The target was Ubiquitin-related modifier 1, from Dikarya.

Target sequence: MSGSSIPLLKITVELGGGTELLTANKKLKKHILQVPAEVFPNELSRDSDKAAGISDGSNVVTNGTQSRHPATMSDLIQLVCRDVIVERHGMLVESDGSMKPGILVLINDADWELEGEMEYELQDGDQICLISTLHGG

Starting minibinder sequence: NLLTAKEIKEFVIKIRLKLKNGEDSEKLLKEAYDYVMNNKASFPDTVDQFAYSRYILVKEDGDDPKEAAELILDTIDDWRKQQ

The predicted pose of the binder on its target:
Amino acid sequence: MSGSSIPLLKITVELGGGTELLTANKKLKKHILQVPAEVFPNELSRDSDKAAGISDGSNVVTNGTQSRHPATMSDLIQLVCRDVIVERHGMLVESDGSMKPGILVLINDADWELEGEMEYELQDGDQICLISTLHGG
Amino acid sequence: NLLTAKEIKEFVIKIRLKLKNGEDSEKLLKEAYDYVMNNKASFPDTVDQFAYSRYILVKEDGDDPKEAAELILDTIDDWRKQQ
């Protein structure tokens, strides 16, 4: 059967350095997430961050003004903020959605700067670490 | 055919009691996991993803099946209380 469903990526997210304290249980470091391989813009964001929208603000509303894109690290961070952490989201992300300074982000053991940061396209089986480095300060 | 809060509560109590009595934790984890996955219409995606995460970590990373089952039960119990 062709074309009817979007595959799910299995992504491992490991929290460390205190980011695990932002979860409901305050101790669960490792989380397995299923991420659609393609998503609409902001599909995975929290309700308070959602920007639902018509693409240009005209009186004309067209079906499909949004299109899916391959899921990226940006989408994964939105999902982590939606489903994994439950408090003090500002300790992980800035108000504009960028990563909080002092959070080390690893993609398959490489610093995400080497992989394209927020624009990195997720691959099935990816292992992501979000580690606070704010020890002692 | 959605689950009611009462049905969820009764399921949670049943599985918790079996876990406390030392019944097969791997079997009970599977029962808790299957309960969520067979009733996805009754649970938000956040609950589904959490249950999947705990189950897979037992299967692939050697997490404790009793603890994973308790975590899944706590999550669905907390969700039903908010309804």
């Amino acid at each position: 059967m062709s074309g009817s469903s979007i595959p799910l990526l299995k992504i491992t997210v490991e929290l460390g350095g205190g980011t695990e304290l932002l979860t409901a249980n305050k101790k669960l470091k490792k989380h397995i997430l299923q991420v659609p391989a393609e998503v609409f813009p902001n599909e995975l964001s929290r309700d308070s961050d959602k920007a639902a929208g018509i693409s240009d603000g005209s009186n004309v509303v067209t079906n499909g003004t949004q299109s899916r894109h391959p899921a990226t690290m940006s989408d994964l961070i939105q999902l982590v903020c939606r489903d994994v952490i439950v408090e003090r989201h500002g300790m992980l992300v800035e108000s504009d959605g960028s990563m909080k300074p002092g959070i080390l982000v690893l993609i398959n053991d490489a610093d995400w700067e080497l992989e394209g940061e927020m624009e990195y396209e997720l691959q099935d089986g990816d292992q992501i670490c979000l580690i606070s480095t704010l020890h002692g300060g | 055919n959605l689950l009611t809060a009462k049905e969820i509560k009764e399921f949670v109590i049943k599985i918790r009691l079996k876990l406390k009595n030392g019944e097969d934790s791997e079997k009970l984890l599977k029962e808790a996991y299957d309960y969520v996955m067979n009733n996805k219409a009754s649970f938000p995606d956040t609950v589904d993803q959490f249950a999947y995460s705990r189950y897979i970590l037992v299967k692939e990373d050697g997490d404790d099946p009793k603890e994973a089952a308790e975590l899944i039960l706590d999550t669905i119990d907390d969700w039903r209380k908010q309804q």

All structures and binding effects here were predicted rather than measured, and experiments might show something different.

The first mutant combined p.Tyr52Thr and p.Asp61Tyr, both in the binder's third helix, and was predicted to reduce affinity greatly compared with the starting design. Tyr52 had rested against target Ile32 and Gln34 on a strand, while Asp61 had formed a salt bridge with target Lys30. The mutant could not be placed reliably on the target. Losing either the broad ring or the negative charge could have been responsible, and the pair of swaps did not separate the two.

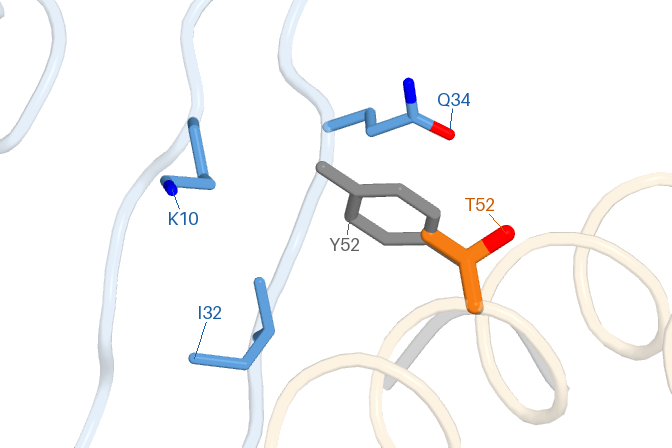
The p.Tyr52Thr swap, laid onto the earlier design's pose, with the old side chain in gray, the new one in orange and target Lys10, Ile32 and Gln34 in blue. Each close-up shows one of several predicted models, with close polar atoms joined by dashes; some don't hold up in repeat predictions, and the text doesn't count them.

Predicted affinity following p.Ser53Tyr turned out far lower. Ser53, in the third helix, had touched target Ile32 and hydrogen-bonded to its backbone, whereas the tyrosine mutant had no dependable binding pose. A serine must sit close to a strand to reach its backbone, so there was probably too little room for an aromatic ring.

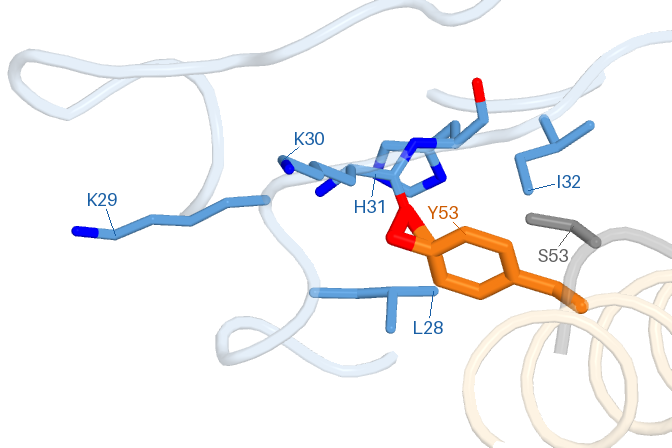
The p.Ser53Tyr swap beside the target stretch from Leu28 to Ile32.

The p.Tyr52His mutant was compared with the starting design, still the best so far, and its predicted binding was judged far worse. No trustworthy arrangement of the complex emerged. Histidine kept a ring at this position, but a smaller and more polar one, which may have been unable to cover target Ile32 and Gln34 as tyrosine had.

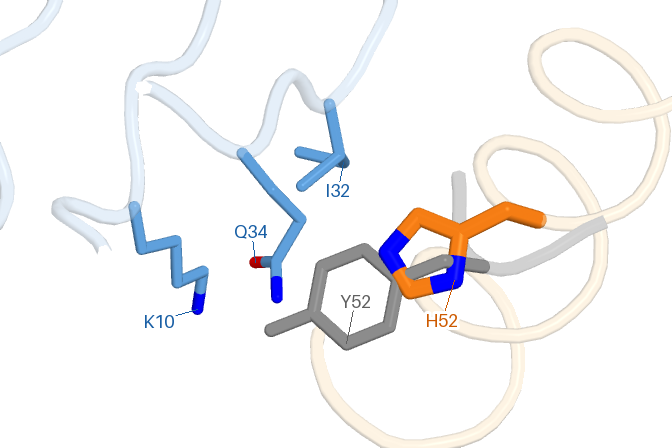
The p.Tyr52His swap with target Lys10, Ile32 and Gln34.

When introduced together, p.Leu29Ala and p.Ser53Thr severely impaired modelled binding. Binder Leu29, in the second helix, had made no lasting contact with the target, while Ser53 had bonded to the backbone of target Ile32. The mutant's pose was uncertain. Threonine's extra methyl group might have crowded the strand, or alanine might have loosened the binder's own fold, so neither swap could take the blame alone.

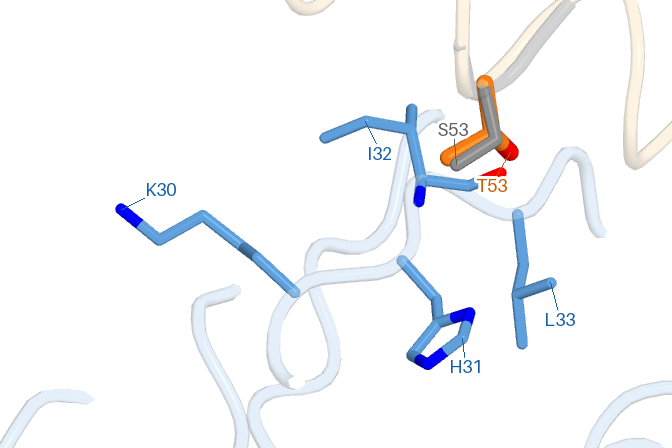
The p.Ser53Thr swap, laid onto the earlier design's pose, with target Lys30, His31, Ile32 and Leu33.

In comparison to the starting design, the binder carrying p.Asp45Arg and p.Asp61Glu showed a large gain in predicted affinity. Asp45, at the beginning of the third helix, had only grazed target Arg82. The new arginine lay against target Arg82 and Asp83 and formed a salt bridge with target Asp49, although it also brought its positive charge near that of Arg82. At the helix's other end, Glu61 kept the salt bridge to target Lys30.

Neighbouring contacts shifted too. Binder Thr46 reached target Val86, and binder Gln49 met target Asp83 while moving its hydrogen bond from the backbone of Gln34 to that of Ile32. Binder Ser53 lost its packing against Ile32 but kept its hydrogen bond. The contacts pointed toward position 45, though this mutant alone could not divide the credit. Both swaps were carried forward in the new best design so far.

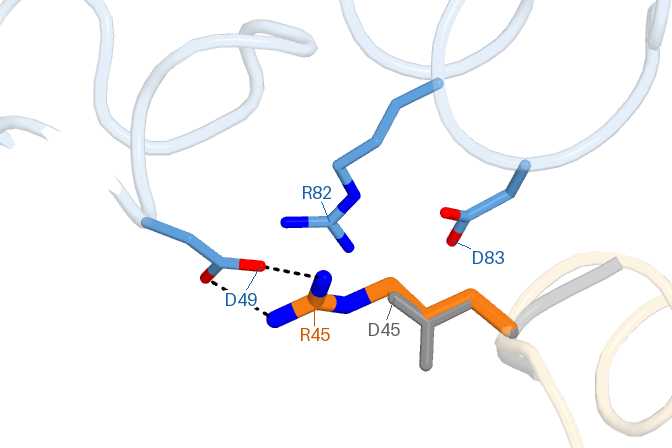
The p.Asp45Arg swap, with the old binder laid onto the new pose, near target Asp49, Arg82 and Asp83.

For p.Arg54Gln, predicted affinity stayed about flat. Arg54, in the third helix, had leaned on target Leu28 and hydrogen-bonded to the backbone of target Lys30. Glutamine kept the Leu28 contact without the bond, and binder Leu71 also parted from Leu28. Neither lost interaction appeared to matter much. The swap was not kept.

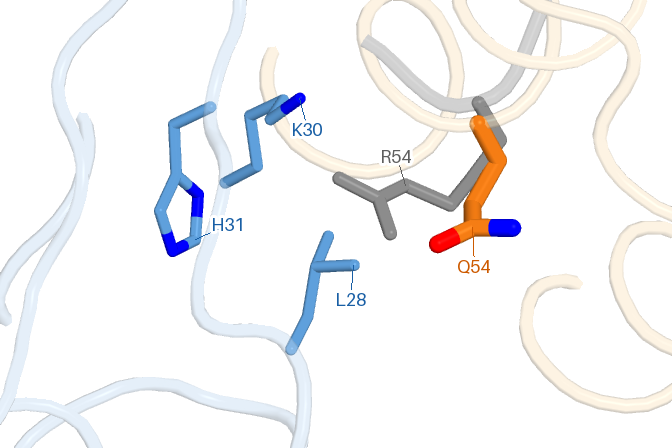
The p.Arg54Gln swap with target Leu28, Lys30 and His31.

The p.Ser53His swap, compared with the best design so far, was predicted to reduce affinity sharply. Serine had nestled against target His31 while bonding to the backbone of Ile32, and with histidine the binder found no convincing pose. Histidine can form hydrogen bonds too, so its bulk was the likelier problem, in keeping with the earlier tyrosine and threonine mutants.

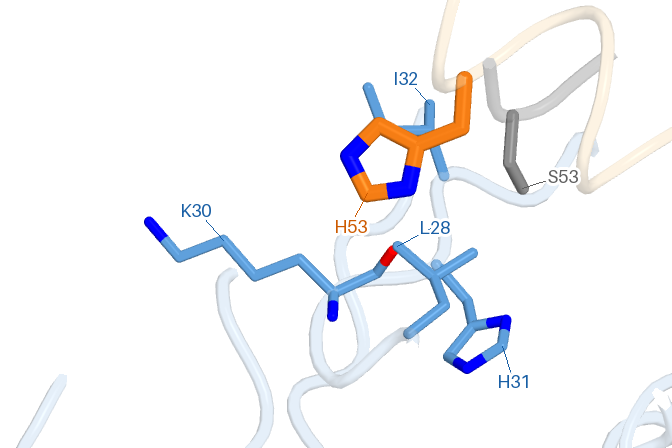
The p.Ser53His swap with target Leu28, Lys30, His31 and Ile32.

Computed affinity after p.Arg45Tyr came out far lower. Tyrosine still lay against target Arg82, but it gave up arginine's contact with target Asp83 and the salt bridge to target Asp49. Farther along the helix, binder Tyr52 lost a hydrogen bond to target Gln34. A large neutral side chain seemed a poor substitute for a positive one near these acidic residues.

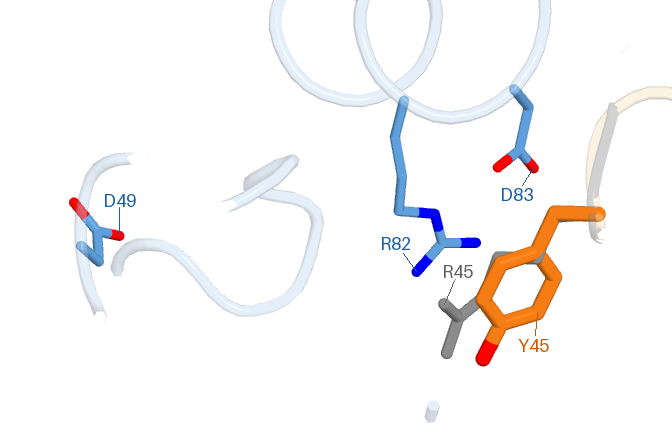
The p.Arg45Tyr swap with target Asp49, Arg82 and Asp83.

The p.Ile13Asp mutant was weighed against the best design so far, and its predicted binding was judged better. Position 13 lay in the binder's first helix, where neither isoleucine nor aspartate made a consistent contact with the target. The contacts therefore did not explain the gain. The swap was carried forward alongside Arg45 and Glu61.

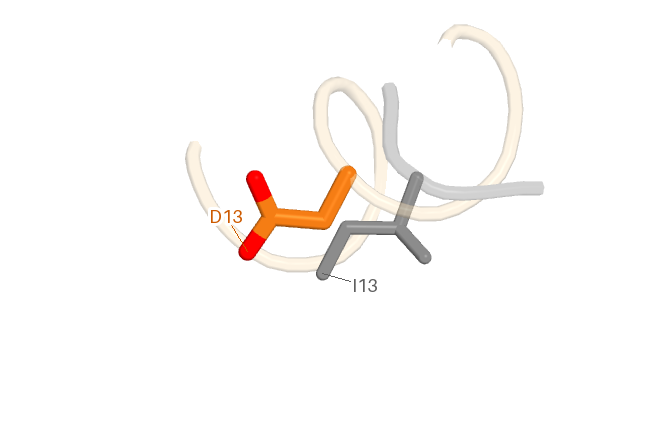
The p.Ile13Asp swap, with no target residue near enough to be drawn.

When introduced into this updated binder, p.Arg45Asp strongly impaired predicted binding. Arginine had rested on target Arg82 and Asp83, whereas aspartate lost that packing and put a negative charge beside Asp83. Also lost were the contacts of binder Thr46 with target Val86 and binder Phe50 with target Asn25, and the bond from binder Gln49 to the Ile32 backbone. Because Glu61 stayed in place, this reversal isolated position 45 and supported arginine as a major source of the earlier paired gain.

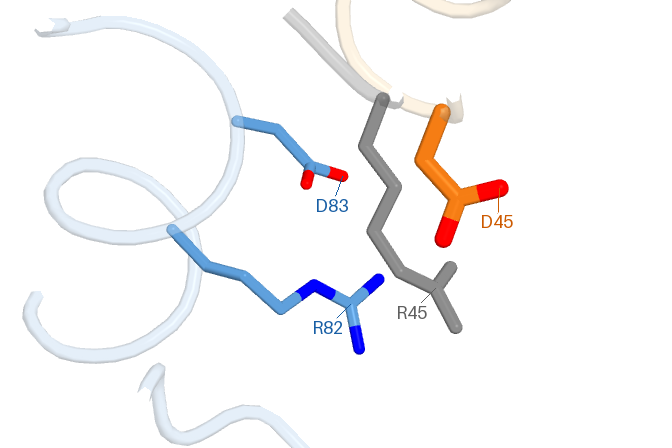
The p.Arg45Asp swap with target Arg82 and Asp83.

Relative to the best design so far, the binder carrying p.Leu71Lys showed a loss of predicted affinity. Leu71, in the fourth helix, had touched Leu28 in a target loop, and lysine did the same. With the contact preserved, the cause was not obvious, though holding a charged group beside a hydrophobic side chain may have carried a cost.

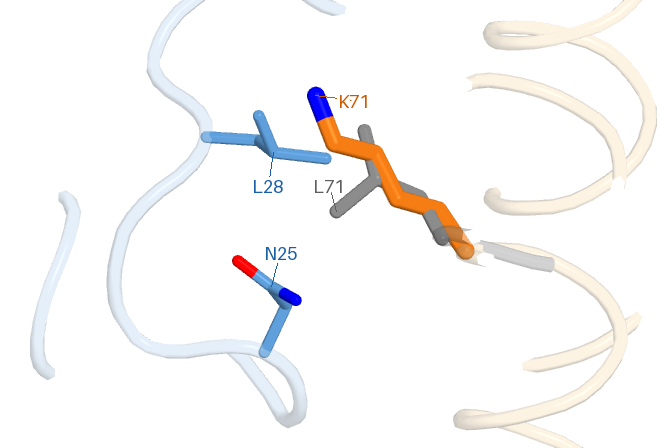
The p.Leu71Lys swap with target Asn25 and Leu28.

With p.Thr46Ser, predicted affinity went down. Threonine, early in the third helix, had contacted target Asp83 and Val86, but serine, lacking the methyl group, reached only Asp83. Binder Arg45 also came away from Asp83, and binder Phe50 from target Asn25. The hydrogen bond from binder Gln49 returned from the target backbone at Ile32 to Gln34, and binder Ser53 regained its packing against Ile32. The small hydrophobic contact with Val86 may thus have helped to seat the whole helix.

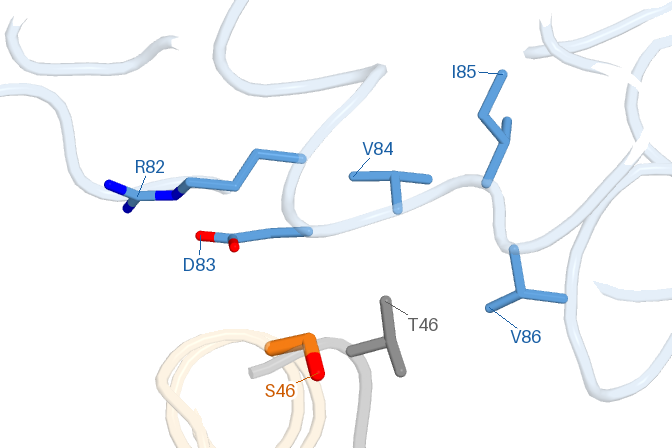
The p.Thr46Ser swap beside the target stretch from Arg82 to Val86.

The p.Arg45Met swap was predicted to reduce affinity greatly against the best design so far. Methionine merely brushed target Arg82, where arginine had packed against both Arg82 and Asp83. A long, flexible side chain was apparently not enough. Together with the tyrosine and aspartate mutants, this suggested that the site favored arginine's flat, positively charged guanidinium group, despite the like charge on Arg82.

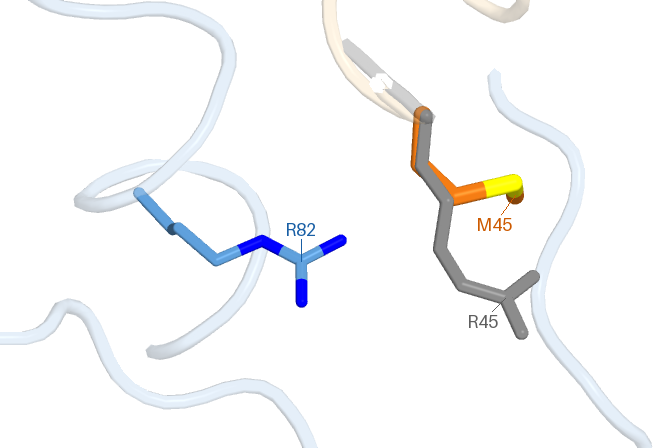
The p.Arg45Met swap, with the old binder laid onto the new pose, beside target Arg82.

Modelled affinity following p.Ile56Trp turned out essentially unchanged. Isoleucine, in the third helix, had sat against target Ile32. Tryptophan held that contact and extended to target Lys10, while binder Glu60 gained a contact with Ile32. The position seemed to have room for a large ring, but the added contact brought no clear benefit, and Ile56 was retained.

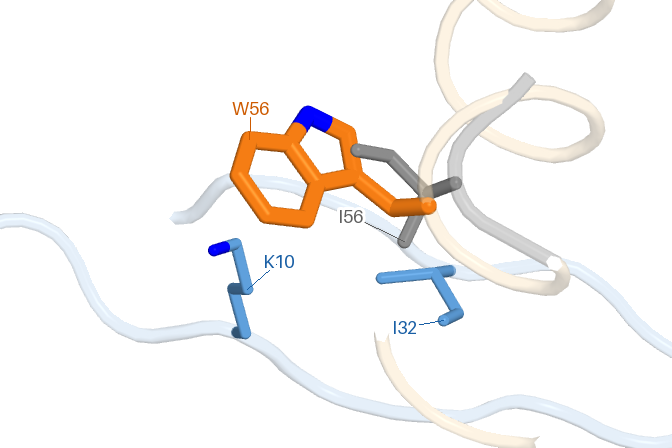
The p.Ile56Trp swap with target Lys10 and Ile32.

The p.Arg54Trp mutant was set against the best design so far, and its computed binding was judged roughly equivalent. Like glutamine before it, tryptophan stayed against target Leu28 and dropped the bond to the backbone of target Lys30, and binder Leu71 again lost touch with Leu28. Charged, polar and aromatic side chains had now fared alike, suggesting that the position made few chemical demands. Arg54 stayed.

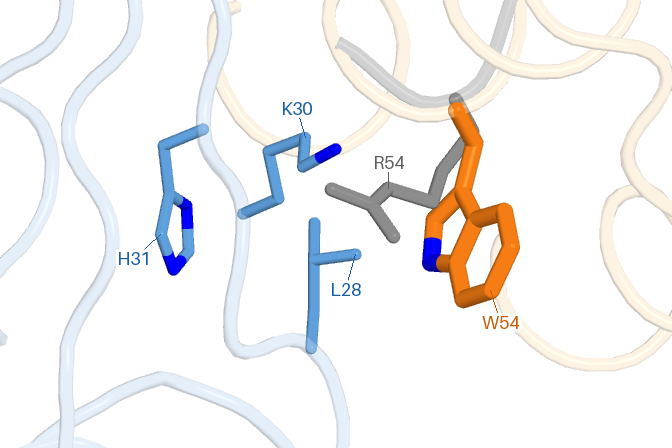
The p.Arg54Trp swap with target Leu28, Lys30 and His31.

When introduced into the binder, p.Leu71Gly improved predicted binding. Removing the side chain ended its contact with target Leu28 and left only a glancing approach to target Asn25. Binder Arg54 also lost its bond to the backbone of target Lys30. These losses did not account for the gain. One possibility, consistent with the lysine result, was that a long side chain here hindered the target loop from settling against the binder. The swap was carried forward.

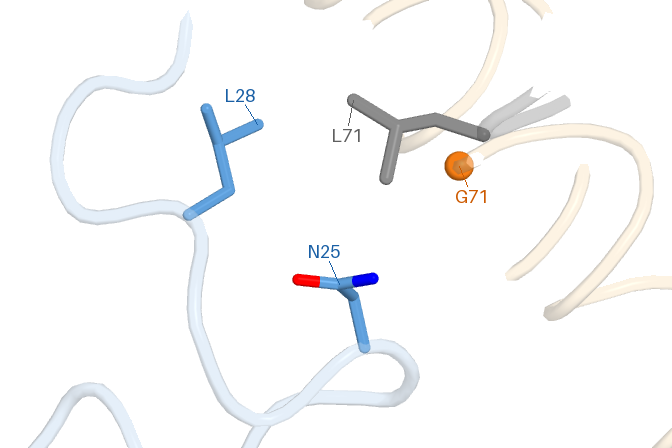
The p.Leu71Gly swap with target Asn25 and Leu28.

In comparison to that new best design, the binder carrying p.Phe50Pro showed no appreciable change in predicted affinity. Phenylalanine had lain against target Asn25 and Leu28, while proline only skimmed Leu28 and Asp83. Binder Gln49 gained a contact with target Leu33 and binder Arg54 a hydrogen bond to Asn25, while binder Tyr52 lost its bond to target Gln34. These changes may have offset one another, although proline usually strains a helix and the result deserved caution. Phe50 was retained.

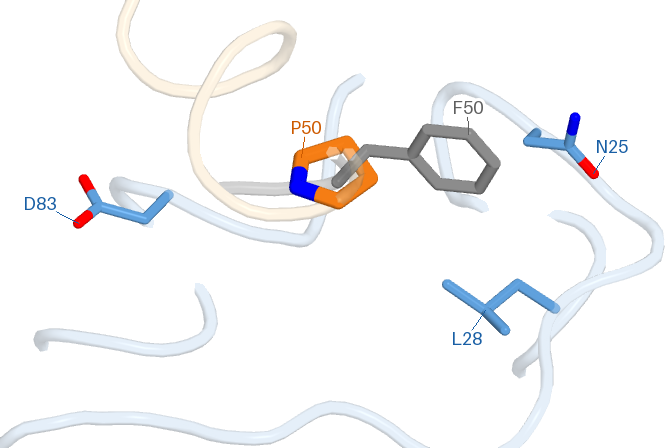
The p.Phe50Pro swap with target Asn25, Leu28 and Asp83.

The best design overall carried p.Ile13Asp, p.Asp45Arg, p.Asp61Glu and p.Leu71Gly. It was predicted to bind far better than the starting design, and its interface was modelled with confidence.

Final sequence: NLLTAKEIKEFVDKIRLKLKNGEDSEKLLKEAYDYVMNNKASFPRTVDQFAYSRYILVKEEGDDPKEAAEGILDTIDDWRKQQ

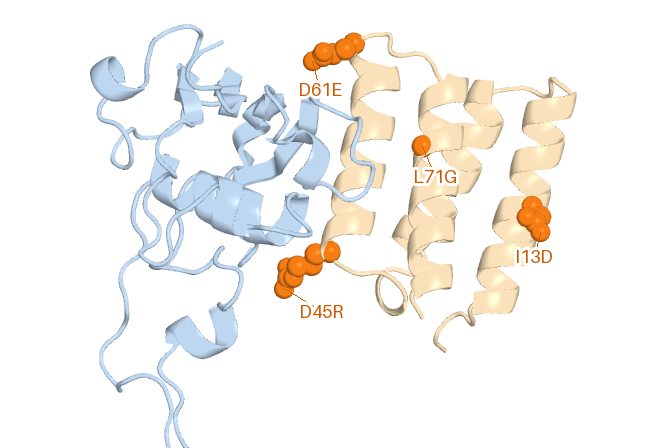
The whole final complex, with the target in pale blue, the binder in pale orange and the side chains that differ from the start as orange spheres.

The predictions favored a binder that laid its third helix along the target strand from Lys30 to Gln34, with the start of that helix against target Arg82, Asp83 and Val86. The clearest preferences were arginine at binder position 45, beside target Asp83; threonine at 46, reaching target Val86; tyrosine at 52, covering target Ile32 and Gln34; and a small serine at 53, bonded to the Ile32 backbone. Binder Gln49 also bonded to that backbone, Leu57 supplied hydrophobic packing, and Glu60 and Glu61 paired with target Lys10 and Lys30, though none of these was tested alone.

Binder positions 50, 54 and 56 tolerated the replacements tried, without predicted gain. Glycine was favored at 71 and aspartate at 13, for reasons the contacts left open. The predictions argued against acidic or neutral replacements for Arg45, trimming Thr46 or Tyr52, adding bulk at Ser53, and placing lysine at 71 beside target Leu28.